Student: The target is a DUF1425 domain-containing protein from a Polyangiaceae bacterium.

Target sequence: MHFSKSVVLSLLVLCACGGPLKYAPKATARAPEADAAIVADVKEAQHATRLSVKLEHLAPPGRIQEGSKTYLVWQRKSSDTAWTRVAALAYDEGSREGKLEEATVPETSFQVMVTAEEKPDAASPSPHVVVEQKVNQ

Starting minibinder: MEEKIKEYVDEVIEAIKNFMPEEMIEEALNKGRGFNFVGPDGGETINADPVSIKSKFGEENKDYVMELIKKKAKEYLEEKKKEQ

Folding the sequences together gives this model.
Amino acid sequence: MHFSKSVVLSLLVLCACGGPLKYAPKATARAPEADAAIVADVKEAQHATRLSVKLEHLAPPGRIQEGSKTYLVWQRKSSDTAWTRVAALAYDEGSREGKLEEATVPETSFQVMVTAEEKPDAASPSPHVVVEQKVNQ
Amino acid sequence: MEEKIKEYVDEVIEAIKNFMPEEMIEEALNKGRGFNFVGPDGGETINADPVSIKSKFGEENKDYVMELIKKKAKEYLEEKKKEQ
């Protein structure tokens, strides 16, 4: 018999990997009351991650920086690569909650950042960072 | 407006076909949250969630555009399953 217990155990470990990665990064001093939750469901076989982002107790973007209208989520593969826009948070002023329910990122290890922005189609992030997180790094 | 909606929906569906794994398309359809994704290697970002669609086409068109995208994405998955 050419299969060993080690091969079977290794396969079981891969199949039994837990659920999504969960992070609660501390918000920056720009948004000191904000509570962040980031969930990353890493799909190794698809070389992709299902990402969600939630910020609670989040000030309106204009309070972070005058003229800001929205919060954008950014991702990059590493510190050596440029940030790419993922999506805007759906911000509700009444509940003071910003949410990205789901986005697909074509990486299994990457960095996430949330910024206050004037426009939802910004080409690069503003300096007004409220959250940063390394995902599966 | 209708022509712009058609162009947008066609663009979104083409990007889904090119860049989203089928499992993740199915998960997005099941959760009903729309489609947000980043193309590989710094590629184009597609935002086709309720908030983005409302911003582009207004509240009155949001449900129509959302349902059209869901329908076409579901049709694509069904077509792919028949090819197996």
């Amino acid at each position: 018999m050419h299969f060993s217990k080690s091969v079977v155990l290794s396969l079981l470990v891969l199949c039994a990997c837990g659920g999504p990665l969960k992070y609660a990064p501390k918000a920056t001093a720009r948004a000191p009351e904000a509570d962040a939750a980031i969930v990353a469901d890493v799909k190794e076989a698809q070389h992709a991650t299902r990402l969600s982002v939630k910020l609670e107790h989040l000030a309106p973007p204009g309070r972070i920086q005058e003229g800001s209208k929205t919060y954008l989520v950014w991702q990059r593969k590493s510190s050596d690569t440029a940030w790419t826009r993922v999506a805007a948070l759906a911000y509700d002023e009444g509940s003071r909650e910003g949410k990205l329910e789901e986005a697909t990122v074509p990486e299994t290890s990457f960095q996430v950042m949330v910024t206050a922005e004037e426009k939802p189609d910004a080409a690069s992030p503003s300096p007004h960072v409220v959250v940063e997180q390394k995902v599966n790094q | 407006m209708e022509e712009k909606i058609k162009e947008y929906v066609d663009e979104v569906i083409e990007a889904i076909k090119n860049f989203m794994p089928e499992e993740m398309i199915e998960e997005a359809l099941n959760k009903g949250r729309g489609f947000n994704f980043v193309g590989p290697d710094g590629g184009e970002t597609i935002n086709a969630d309720p908030v983005s669609i409302k911003s582009k086409f207004g509240e009155e068109n949001k449900d129509y555009v959302m349902e059209l995208i869901k329908k076409k994405a579901k049709e694509y998955l069904e077509e792919k399953k028949k090819e197996q």

Tutor: The structures are computed, and each effect comes from comparing predicted interfaces, not from measurement.

Student: The first trial combines binder loop substitutions M20T, G42T and T45Y. What happens?

Tutor: Predicted binding is sharply reduced, with no reliable placement on the target. Originally, Thr45 hydrogen-bonds to the backbone of target Arg85 and rests against Val86, while Met20 and Gly42 make little or no contact. Tyrosine may be too bulky here, but its effect isn't isolated.

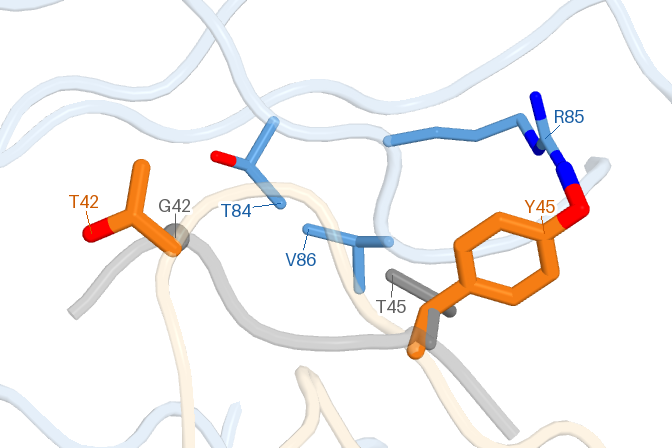
T45Y and G42T near target Thr84, Arg85 and Val86, with old side chains gray, new ones orange and target residues blue. Dashes in these pictures mark polar contacts in a single prediction; the description keeps to bonds found in a majority of the models.

Student: What about G39M, in a binder loop?

Tutor: Predicted binding is improved, making this the current lead. Methionine only grazes target Pro106, as glycine did, so its own contacts don't explain the gain. Elsewhere, binder Arg33, Val38 and Asn47 gain contacts with target Glu102, Val105 and Arg85, respectively, while binder Met24 loses some packing.

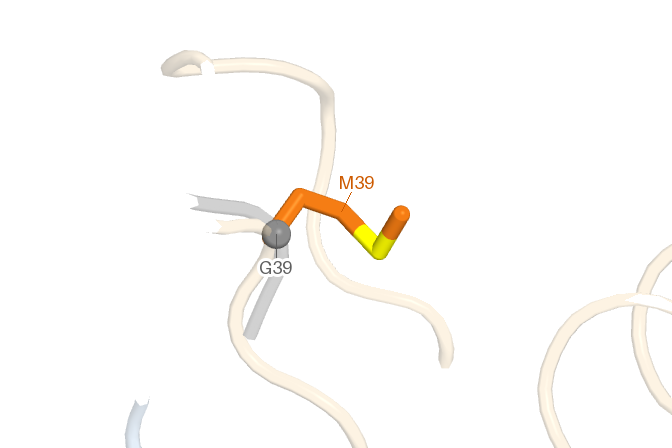
G39M, with no target residue close enough to draw.

Student: And S52G, in the binder's third helix?

Tutor: Predicted binding is essentially unchanged, so Ser52 stays. Neither residue makes steady contact with the target.

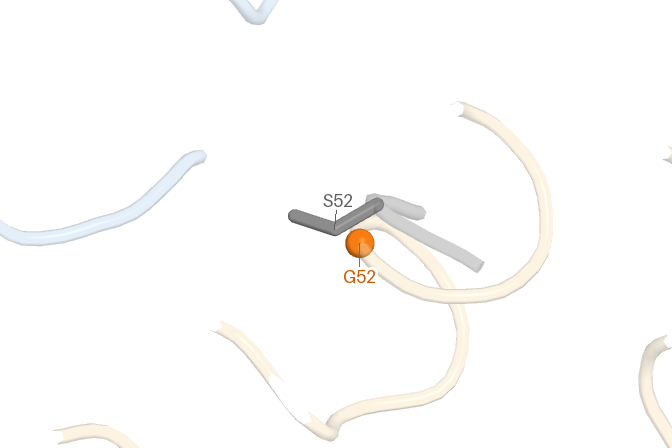
S52G, with no target residue within drawing range.

Student: How do P40S, N47S and V51Q fare together?

Tutor: They greatly reduce predicted binding, leaving no dependable pose. In the current lead, loop residue Pro40 lies against target Pro106, strand residue Asn47 hydrogen-bonds to target Arg85 and the Val86 backbone, and helical Val51 touches target Ala88 and Ala90. Serine may be too short to replace asparagine, and glutamine too polar for the alanines.

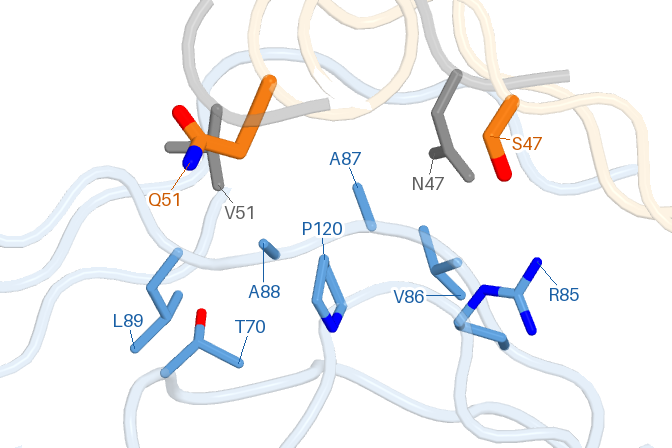
V51Q and N47S near target Arg85 through Leu89 and Pro120.

Student: Next come R33D, F37K and N47M.

Tutor: Again predicted binding is heavily reduced, and the binder's position becomes uncertain. Its loop residue Arg33 forms a salt bridge with target Glu102, which aspartate would probably repel. Lysine replaces strand residue Phe37's aromatic packing on target Thr104, and methionine lacks Asn47's hydrogen-bonding amide. Any of these could matter.

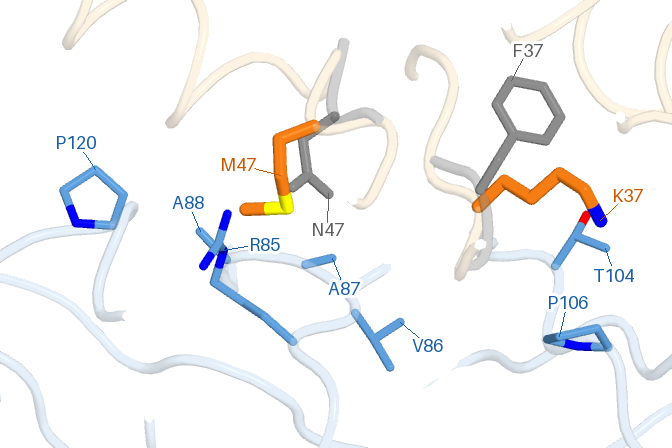
N47M and F37K near target Val86, Ala87, Thr104 and Pro106.

Student: What of N36E, V51Q and K80I?

Tutor: Predicted binding is much reduced, with no trustworthy complex. Binder Asn36 pairs backbone to backbone with target Thr104, as strands do in a sheet, and hydrogen-bonds to the Glu102 backbone. Glutamate may be unwelcome beside that acidic residue, though V51Q is also suspect. Lys80, in the binder's fourth helix, has no steady contact.

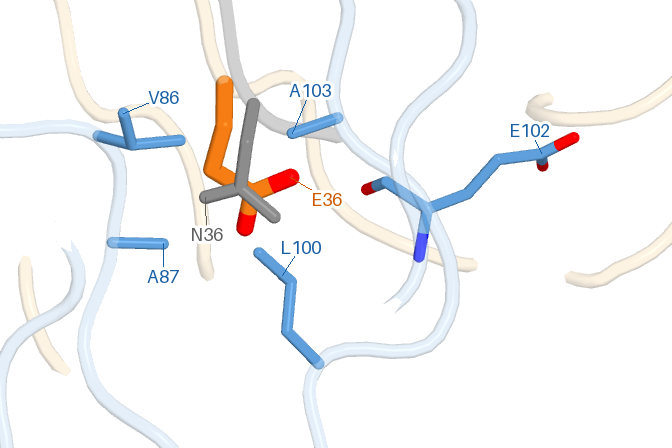
N36E near target Ala87, Glu102 and Ala103.

Student: And M24L, in the second helix?

Tutor: It leaves predicted binding about the same and isn't kept. Leucine packs against target Arg50 as methionine does, suggesting either hydrophobic side chain suits the arginine's carbon stem.

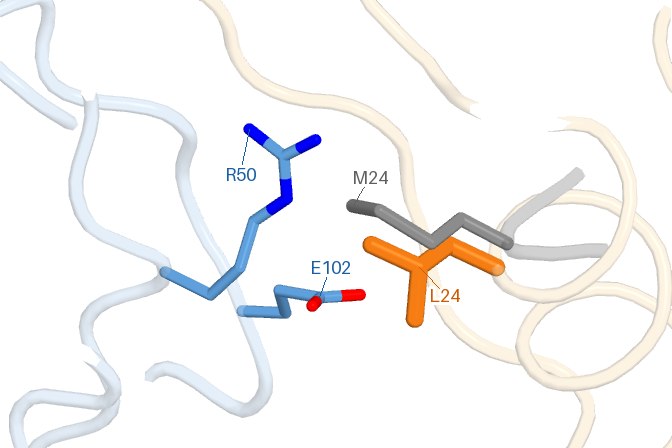
M24L beside target Arg50 and Glu102.

Student: Suppose P21L, E27M and R33K are combined.

Tutor: Predicted binding is reduced. Binder Lys33 keeps the salt bridge to target Glu102, and loop position 21 still only brushes target Gln46. The clearest loss is the salt bridge from Glu27, in the second helix, to target Arg50. Neutral methionine cannot make it, which may explain the drop.

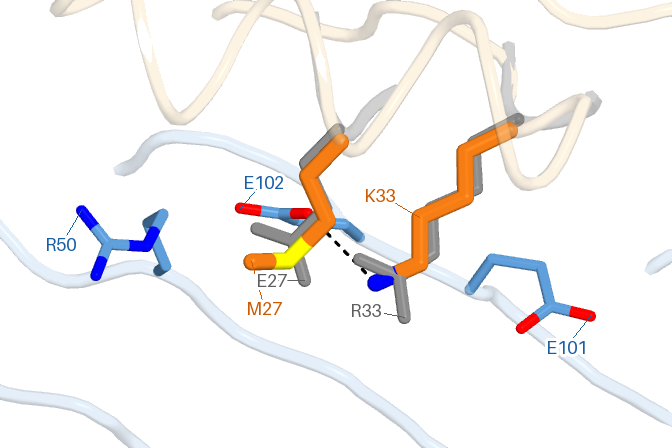
R33K and E27M near target Arg50, Glu101 and Glu102.

Student: What follows from E44V, T45E and V51I?

Tutor: A large reduction in predicted binding. Binder Glu45 gains a salt bridge to target Arg85 but loses threonine's hydrogen bond to that residue's backbone, and binder Asn47 loses its Arg85 bond too. Ile51 touches target Ala90 but not Ala88, and loop position 44 has no steady contact either way. The new charge pair apparently cannot offset the losses.

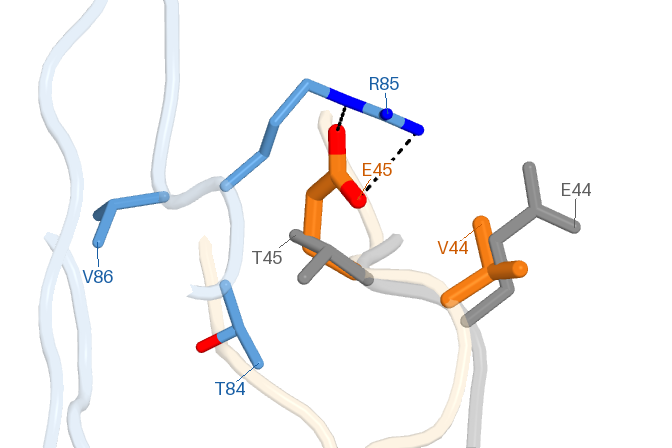
T45E and E44V near target Thr84, Arg85 and Val86.

Student: How about M24K, V38L and V51A?

Tutor: Predicted binding is strongly reduced, despite a new salt bridge from binder Lys24 to target Glu102. Loop residue Leu38 keeps valine's backbone pairing with target Thr104 but trades target Val86 for Gln75 and Thr84. Ala51 seems too short to reach the target. Lost hydrophobic packing is a plausible cause.

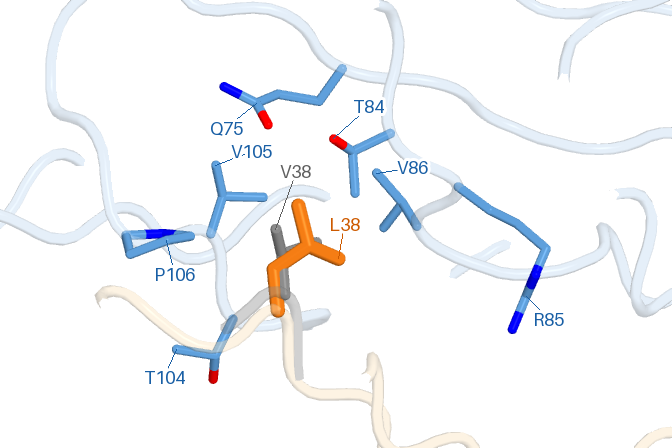
V38L among target Gln75, Thr84, Val86, Val105 and Pro106.

Student: And V38I, T45Q and V51Q?

Tutor: Predicted binding is severely reduced, and no convincing pose remains. Binder Val38 nestles against target Val86, Val105 and Pro106, where isoleucine might crowd. Glutamine also replaces Thr45's hydroxyl and Val51's hydrophobic surface, so the cause is unresolved.

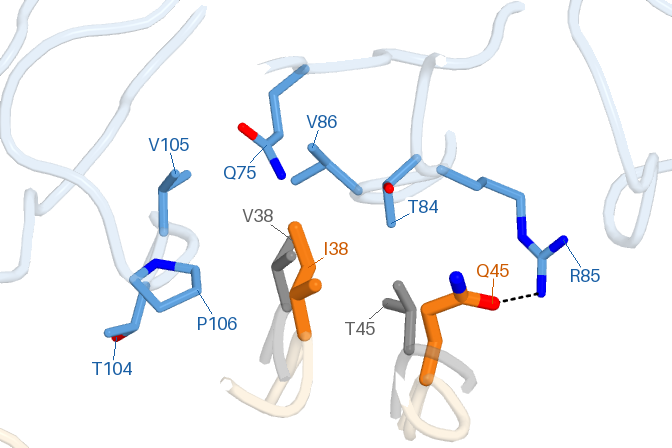
V38I and T45Q near target Arg85, Val86, Val105 and Pro106.

Student: What do E7K, T45S and V51I do?

Tutor: They improve predicted binding, and all join G39M in the current lead. Binder Ser45 preserves the hydrogen bond to target Arg85's backbone, while Ile51 keeps target Ala88 and Ala90 and reaches Pro120. Binder Glu44 also gains a salt bridge to Arg85. Position 7, in the first helix, has no steady contact. Extra hydrophobic reach may help, but V51I also appeared in a losing combination, so it cannot take sole credit.

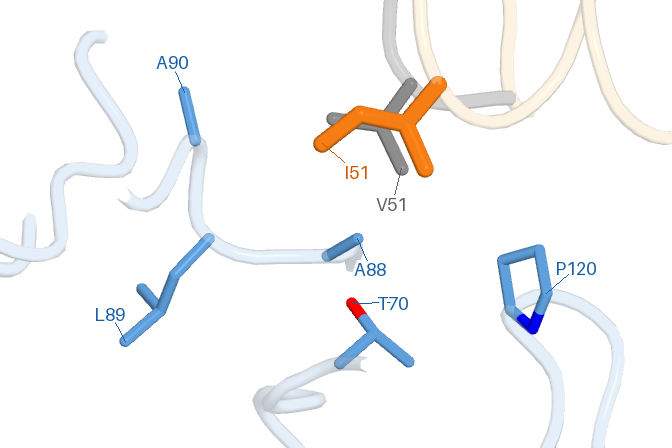
V51I near target Ala88, Ala90 and Pro120.

Student: Then P21A?

Tutor: Predicted binding is effectively unchanged, and proline stays. Binder Pro21 now touches target Arg50 and alanine doesn't, so that contact seems dispensable.

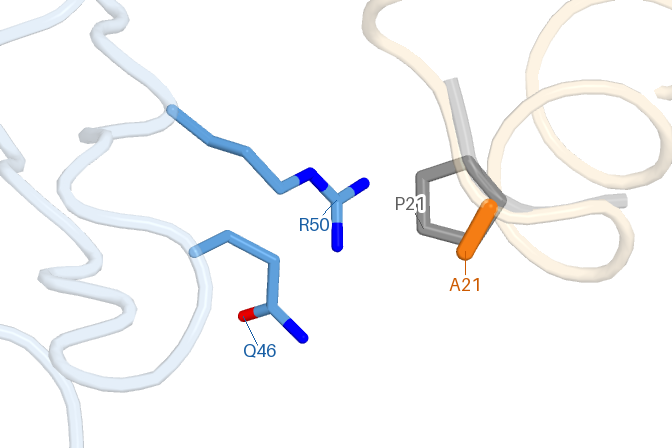
P21A near target Gln46 and Arg50.

Student: What about S45E by itself?

Tutor: That substitution greatly reduces predicted binding. As with T45E, binder Glu45 trades the hydrogen bond to target Arg85's backbone for a salt bridge, and binder Asn47 loses its Arg85 bond. Here the effect is isolated, suggesting that a short hydroxyl side chain fits better than a longer, oppositely charged partner for the arginine.

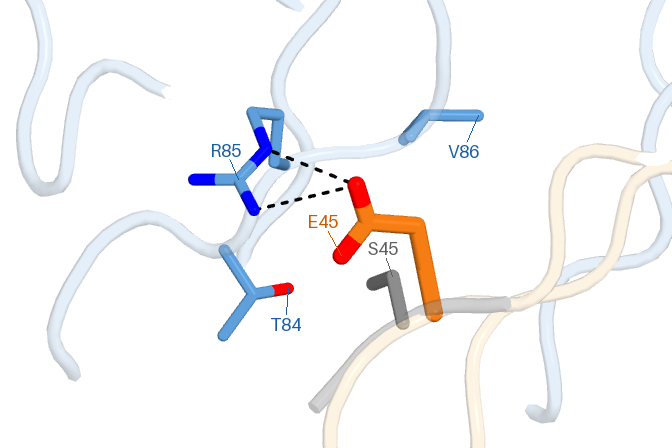
S45E beside target Thr84, Arg85 and Val86.

Student: How does M24L fare with I25T and K54E?

Tutor: Predicted binding is improved, and this becomes the current lead. Binder Leu24 still lies against target Arg50, while helical positions 25 and 54 have no steady contact before or after. Binder Phe19's backbone gains a hydrogen bond to Arg50, and binder Arg33 loses its salt bridge to target Glu102. M24L alone was neutral earlier, and the substituted residues' contacts don't explain this gain.

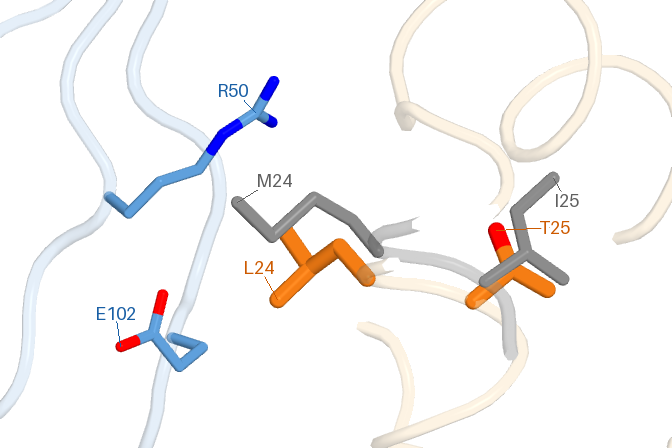
M24L and I25T near target Arg50 and Glu102.

Student: And Y8F, L24F and S52G?

Tutor: Predicted binding shows no real change, so none is kept. Binder Phe24 touches target Lys43 as well as Arg50, without evident benefit. Helical positions 8 and 52 still make no steady contact.

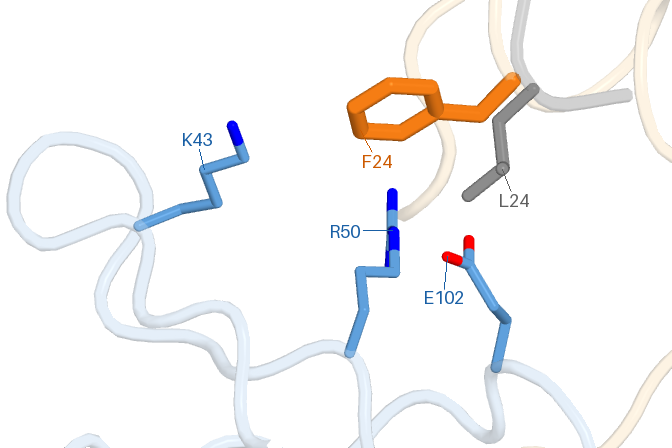
L24F near target Lys43, Arg50 and Glu102.

Student: Which design is best overall?

Tutor: The one carrying E7K, M24L, I25T, G39M, T45S, V51I and K54E. Its predicted binding is greatly improved over the start, and its interface is confidently modelled.

Final sequence: MEEKIKKYVDEVIEAIKNFMPEELTEEALNKGRGFNFVMPDGGESINADPISIESKFGEENKDYVMELIKKKAKEYLEEKKKEQ

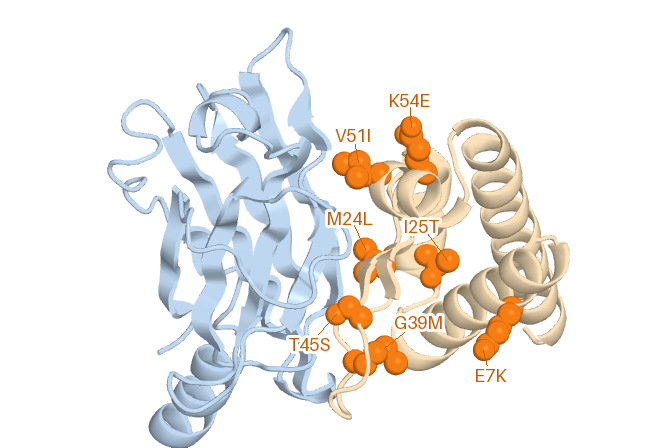
The final complex, with the target pale blue, the binder pale orange and side chains that differ from the start as orange spheres.

Student: What does this target want from a binder?

Tutor: The predictions favor backbone pairing of binder Asn36 and Val38 with target Thr104, supported by Phe37 on that threonine and Val38 and Pro40 on target Pro106. Along target Arg85 and Val86, they favor serine or threonine at binder position 45 and asparagine at 47 for hydrogen bonding. Binder position 51 suits valine or isoleucine against target Ala88, with isoleucine reaching Pro120. Position 33 suits a positive charge facing target Glu101 and Glu102, and 24 accepts various hydrophobic side chains against target Arg50.

The clearest thing to avoid is glutamate at 45, despite its modelled salt bridge. Other large side chains there, glutamine or alanine at 51, larger residues at 38, acidic ones at 33 or 36, and replacing Glu27 or Asn47 also look unfavorable, though those changes appear only in combinations.